# Tuning a minibinder along the strand of a fungal peptidase

The starting design is a 90-residue minibinder that lays its fifth strand alongside a strand of its target, with a loop and a helix covering the surface next door. That target is a peptidase M43 pregnancy-associated plasma-A domain-containing protein from Mycosphaerellaceae, possibly just one domain of it.

Target sequence: MQFHLITLLASLSLAYAELHRCGTADPDDKTRTNLDKAYANYKSGQVTRRDGGIVIDTYVNIVTTQAKSELYTPKQVEDQMNAMNEAYAPMGVSFNTISVNFTINEQWAAAGISSPEELAMKSALHQGSYADLNLYFLSDMPSGLLGFCYFPVADPTGADRINDGCMNLADTLPGGSAENYDMGMTAVHETGHWFGLYHVFQGTRTCSPTSPGDSVSDTPLQRSPTTGCPTQSDTCPEQPGVDSIHNYMDYSYDECVYEFSEGQMERAVAVWEQYRSGE

Starting design: EERIRIRIKLDEDDDDNVKIELIEDKGVLTLTATLKDNNGNTLRVTIRITRKDGQIIITLNLTFPNLSQNISLLQRFKKIFLKFVKELLE

The binder's Ile58, Leu60 and Leu62 pair their backbones with the target's Ile104, Phe102 and Val100. The binder's loop continues past the target's Ile98, and its helix leans on the target's Pro74, Phe102 and Ile104.

Each trial makes a change to the template, meaning the best design so far, and is compared with it. All structures and effects here are a model's predictions, plausible but untested by experiment.

## 1. What does p.Gln75Tyr do in the binder's helix?

With p.Gln75Tyr, the design is expected to be a stronger binder, and it becomes the template. Glutamine touches only the target's Pro74, while tyrosine spreads across Thr73, Pro74 and Lys75 and hydrogen-bonds to the backbone of that lysine. Elsewhere, the binder's Asn61 and Leu62 gain hydrogen bonds to the target's Ser99, and its Leu74 reaches the target's Phe102. The benefit could come from the ring's broader footprint or from these neighboring adjustments.

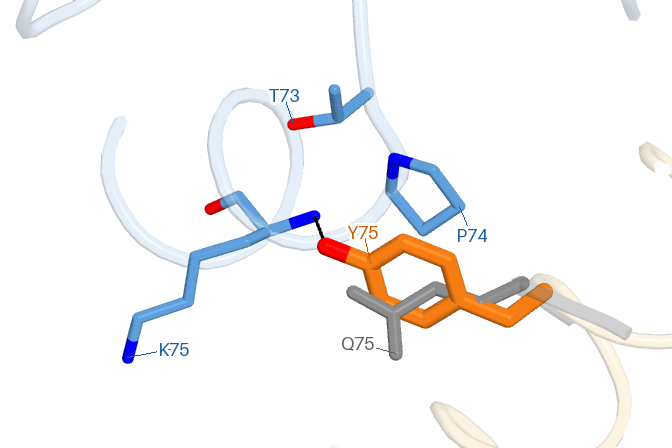
Close-up of p.Gln75Tyr with the target's Thr73, Pro74 and Lys75, showing the old side chain in gray, the new one in orange and target residues in blue. Each close-up shows one of several predicted models, with close polar atoms joined by dashes; some don't hold up in repeat predictions, and the text doesn't count them.

## 2. Does branching matter in p.Leu82Ile?

Predicted binding is about the same after p.Leu82Ile, so the template stays. Both isomers rest against the target's Ser69 and Glu70, a loop that seems indifferent to where the side chain branches. The binder's Phe81 picks up the target's Phe102, while the hydrogen bonds to the target's Ser99 drop away.

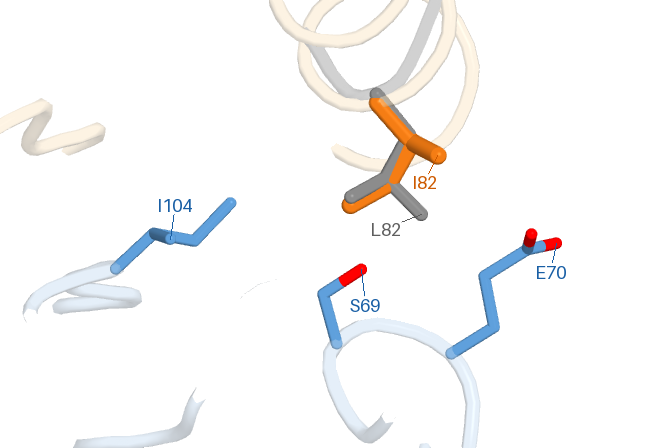
Close-up of p.Leu82Ile with the target's Ser69, Glu70 and Ile104.

## 3. How does the strand respond to p.Leu60Met?

The p.Leu60Met variant is expected to be an equally good binder and is not kept. Methionine, greasy like leucine but more flexible, preserves both the backbone pairing and the side-chain contact with the target's Phe102. The binder's Phe81 also meets that ring, and its Thr59 trades a hydrogen bond to the target's Thr103 for simple contact.

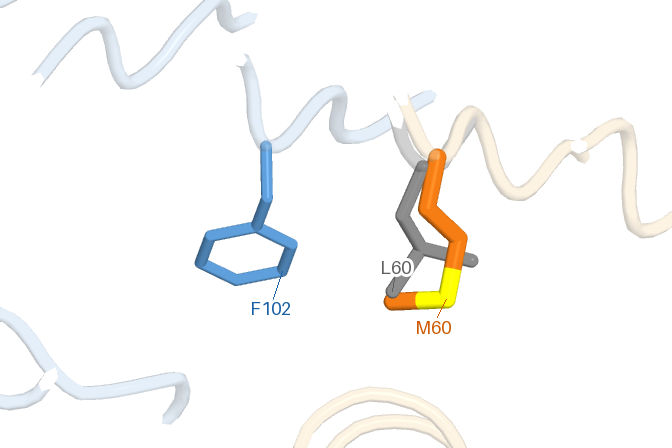
Close-up of p.Leu60Met with the target's Phe102.

## 4. What follows from a hydroxyl in p.Ile57Thr?

A stronger binder is expected from p.Ile57Thr, which joins the template. Isoleucine at this strand position lies against the target's Trp108. Threonine keeps that contact and adds a hydrogen bond to the target's Asn105. It probably suits the spot because it retains the branched shape that strands favor while offering a polar group to a polar neighbor.

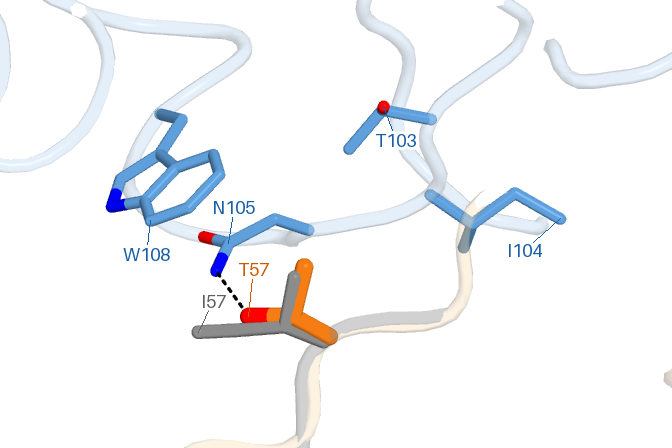
Close-up of p.Ile57Thr with the target's Thr103, Ile104, Asn105 and Trp108.

## 5. How does the loop take to p.Phe64Tyr?

The change p.Phe64Tyr is expected to make a stronger binder and is carried forward. Tyrosine keeps the backbone bond to the target's Ile98 but gives up phenylalanine's contact with Ser99 and Val100.

The rest of the binder's loop rearranges. Its Leu67 leaves the target's Val77, Glu78 and Met81, settles against Ser99 and pairs backbones with Thr97, while the binder's Asn66 gains a backbone hydrogen bond to the target's Asn96. This longer run of backbone bonding may explain the gain, since the new hydroxyl has no evident partner on the target.

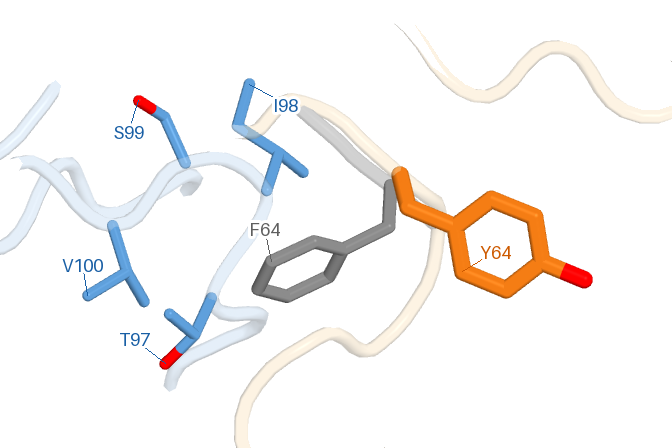
Close-up of p.Phe64Tyr with the target's Thr97, Ile98, Ser99 and Val100.

## 6. What happens with a ring in the strand, p.Leu62Phe?

After p.Leu62Phe, the design is expected to be a much weaker binder, and leucine stays. Phenylalanine still pairs with the target's Val100 and now touches Phe102, but loses leucine's bond to Ser99. The binder's Asn61, Tyr64 and Asn66 also let go of the target's Ser99, Ile98 and Asn96, though its Ser68 finds Asn96. The bulkier side chain probably pries this end of the pairing open.

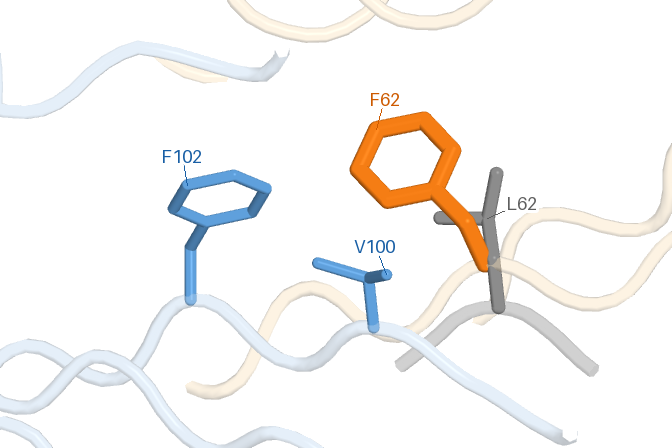
Close-up of p.Leu62Phe with the target's Val100 and Phe102.

## 7. What does p.Leu60Met do in the current template?

This time too, p.Leu60Met is expected to be neither a stronger nor a weaker binder, and it is set aside. Methionine keeps leucine's contacts with the target's Phe102, which the binder's Leu62 and Phe81 now also touch. The binder's Thr59 again stays against the target's Thr103 without its hydrogen bond. More company around Phe102 apparently adds little by itself.

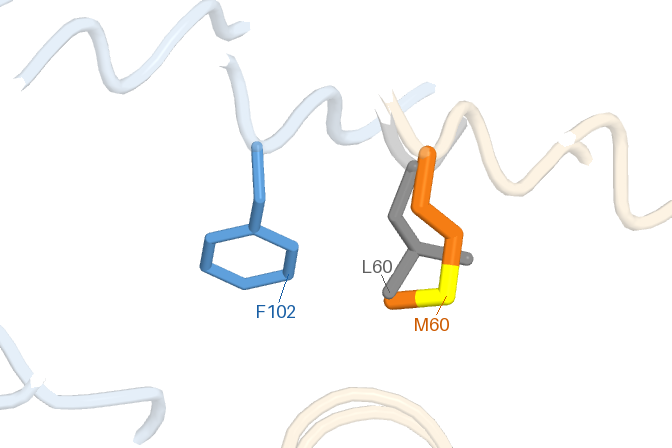
Close-up of p.Leu60Met with the target's Phe102.

## 8. What comes of p.Asn39Ile in another loop?

Expected binding holds level with p.Asn39Ile, leaving the template as it is. Neither residue makes lasting contact with the target, so the swap from polar to greasy has nothing at the interface to act on.

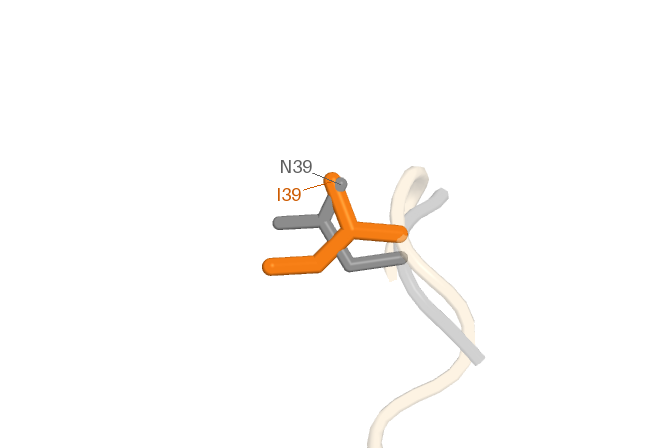
Close-up of p.Asn39Ile, with no target residue near enough to be drawn.

## 9. How does the helix respond to p.Leu74Tyr?

A much weaker binder is expected from p.Leu74Tyr, and the change is dropped. Leucine sits against the target's Pro74 and Val100, and tyrosine extends that reach to Phe102. Meanwhile, the binder's Asn61 and Leu62 lose their bonds to the target's Ser99, and its Tyr64 unpairs from the target's Ile98. As at binder position 62, a large ring seems to win local contact at the expense of the strand alignment.

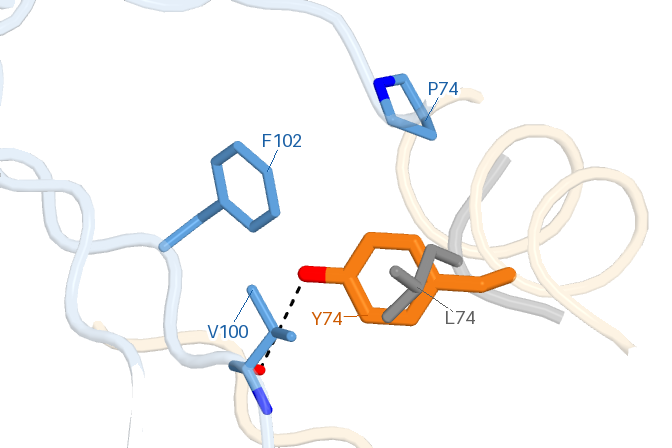
Close-up of p.Leu74Tyr with the target's Pro74, Val100 and Phe102.

## 10. What about an acid in the helix, p.Tyr75Glu?

With p.Tyr75Glu, the design is expected to be a comparable binder, so tyrosine remains. Glutamate touches the target's Pro74 but lacks the hydrogen bond to the backbone of the target's Lys75. This tempers the lesson of the first trial: neither the ring nor its bond looks essential in this template. The contacts do not explain why glutamate matches tyrosine when the similar glutamine fell short.

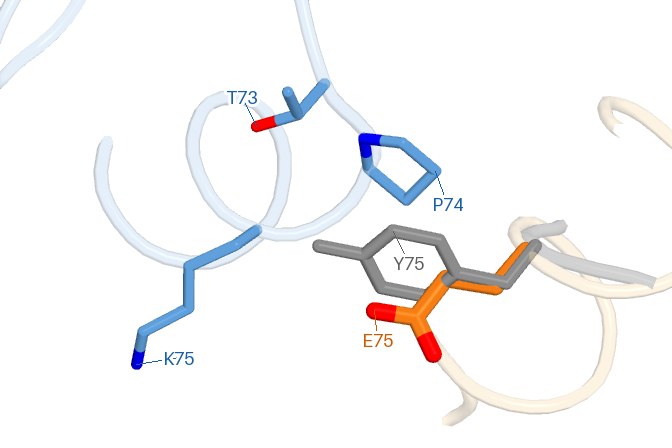
Close-up of p.Tyr75Glu with the target's Thr73, Pro74 and Lys75.

## 11. Does charge make a difference in p.Gln55Lys?

No real shift in binding is predicted for p.Gln55Lys, and it is not adopted. Both long, polar side chains lie against the target's Gln107 at the edge of the interface. The added positive charge finds no acidic partner.

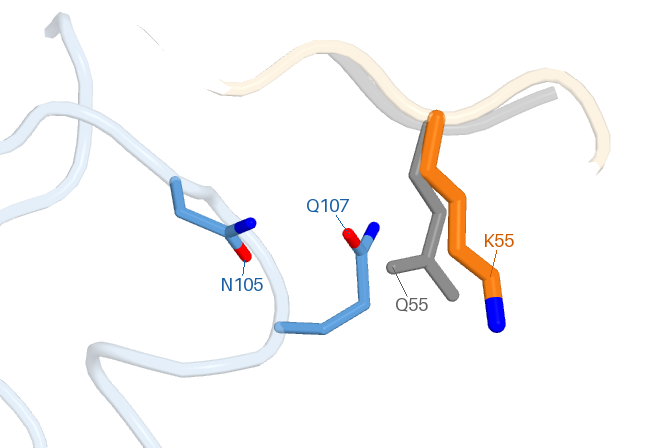
Close-up of p.Gln55Lys with the target's Asn105 and Gln107.

## 12. How does p.Leu82Ile fare in this template?

Once more, p.Leu82Ile is expected to give a binder of similar strength, and leucine stays. Isoleucine meets the same target residues, Ser69 and Glu70, this time with no contacts altered elsewhere.

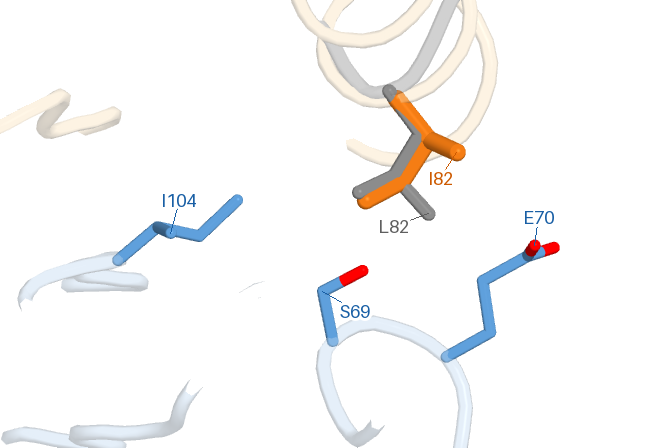
Close-up of p.Leu82Ile with the target's Ser69, Glu70 and Ile104.

## 13. What does p.Lys86His do late in the helix?

The p.Lys86His design is expected to bind about as well as the template and does not replace it. Lysine has no persistent contact with the target, whereas histidine hydrogen-bonds to the target's Glu70. A bond at the rim may earn little because water can satisfy the same groups.

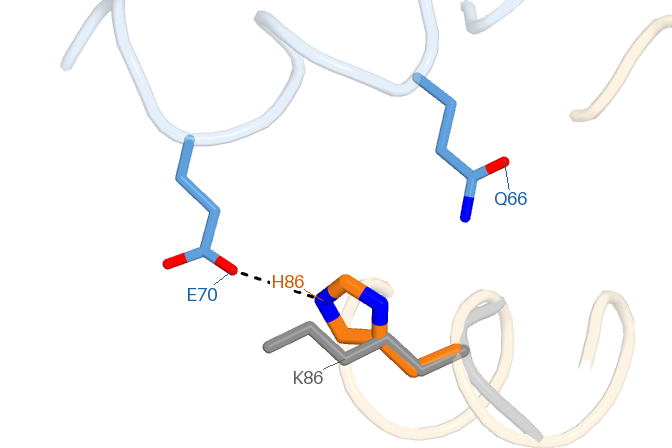
Close-up of p.Lys86His with the target's Gln66 and Glu70.

## 14. What does a smaller side chain do in p.Tyr64Val?

The design carrying p.Tyr64Val is expected to be a weaker binder, so tyrosine is retained. Valine keeps the backbone bond to the target's Ile98, but the binder's Asn61 and Leu62 lose the target's Ser99, and its Asn66 loses Asn96. The binder's Leu67 returns to the target's Val77 and Glu78, and its Leu62 touches Phe102. This partly reverses the fifth trial, suggesting that tyrosine shapes the loop in a way neither valine nor phenylalanine does.

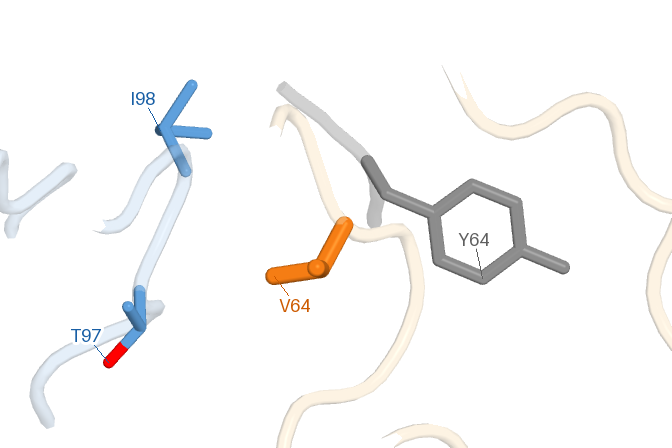
Close-up of p.Tyr64Val with the target's Thr97 and Ile98.

## 15. What follows when p.Ser68Ile makes the loop greasier?

Predicted strength is essentially unchanged by p.Ser68Ile, which is left out. Serine touches the target's Met81 and Thr97 and hydrogen-bonds to the latter, while isoleucine gives up that bond and adds contact with the target's Glu78. The binder's Leu62, Asn66 and Gln69 also lose bonds to the target's Ser99, Asn96 and Asn82. The wider nonpolar contact may offset those losses.

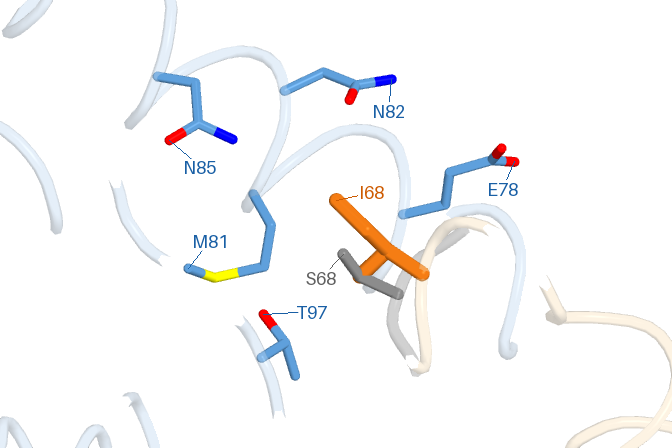
Close-up of p.Ser68Ile with the target's Glu78, Met81, Asn82, Asn85 and Thr97.

## 16. How does a positive charge sit in p.Leu82Lys?

Neither a stronger nor a weaker binder is expected from p.Leu82Lys, so the template stands. Lysine stays against the target's Glu70 but leaves Ser69. A salt bridge to Glu70 does appear, but from the binder's Lys78, which gives up its hydrogen bond to the backbone of the target's Tyr72. The exchange appears to be an even one.

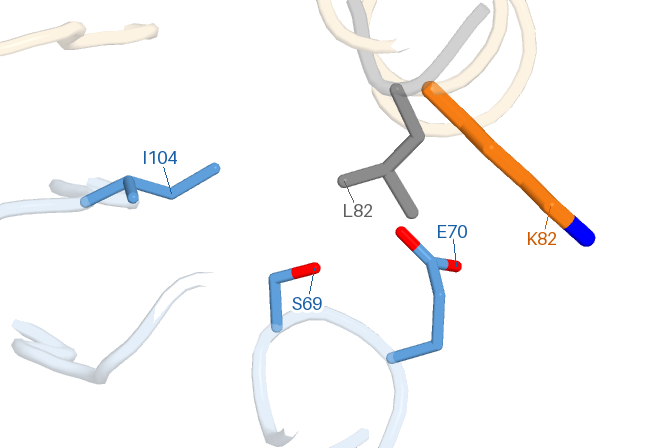
Close-up of p.Leu82Lys with the target's Ser69, Glu70 and Ile104.

## 17. What does the strand make of p.Ile58Leu?

The p.Ile58Leu variant is expected to be a binder on a par with the template and is not kept. Both residues pair backbones with the target's Ile104, and leucine adds side-chain contact with it. The shared backbone bond probably matters more than the choice of isomer.

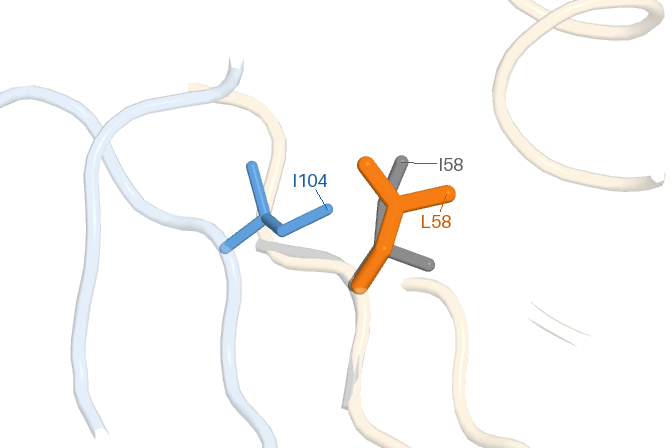
Close-up of p.Ile58Leu with the target's Ile104.

## Which design comes out on top?

The best design is p.Ile57Thr+p.Phe64Tyr+p.Gln75Tyr. It is expected to be a much stronger binder than the starting design, and its interface is predicted with confidence.

Final design: EERIRIRIKLDEDDDDNVKIELIEDKGVLTLTATLKDNNGNTLRVTIRITRKDGQITITLNLTYPNLSQNISLLYRFKKIFLKFVKELLE

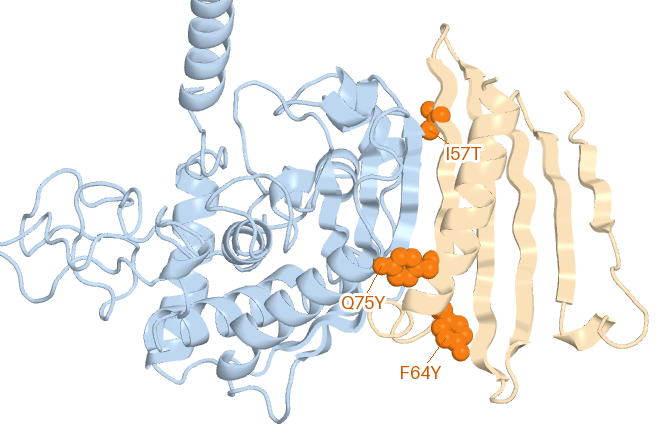
The whole final complex, with the target in pale blue, the binder in pale orange and the side chains that differ from the start as orange spheres.

## What does this target want from a binder?

Above all, the predictions favor a long run of backbone pairing, with binder positions 58, 60, 62, 64 and 67 meeting the target's Ile104, Phe102, Val100, Ile98 and Thr97. Aliphatic side chains suit the strand: isoleucine or leucine at 58, leucine or methionine at 60, and leucine at 62. Threonine at binder position 57 serves both the target's Asn105 and Trp108, and tyrosine is the preferred residue of those tried at 64, apparently for its effect on the loop.

In the binder's helix, the predictions favor leucine at 74, against the target's Pro74 and Val100. Tyrosine at 75 improves on glutamine, although glutamate does as well as tyrosine in the later template. Binder positions 39, 55, 68, 82 and 86 tolerate the substitutions tried without rewarding them.

The changes to avoid are phenylalanine at binder position 62, tyrosine at 74 and, less severely, valine at 64. Each brings new contact with the target's Phe102 yet loosens the bonding along its strand, and both large predicted losses break the pairing with its Ile98. Extra contact appears worthwhile only when the two backbones stay aligned.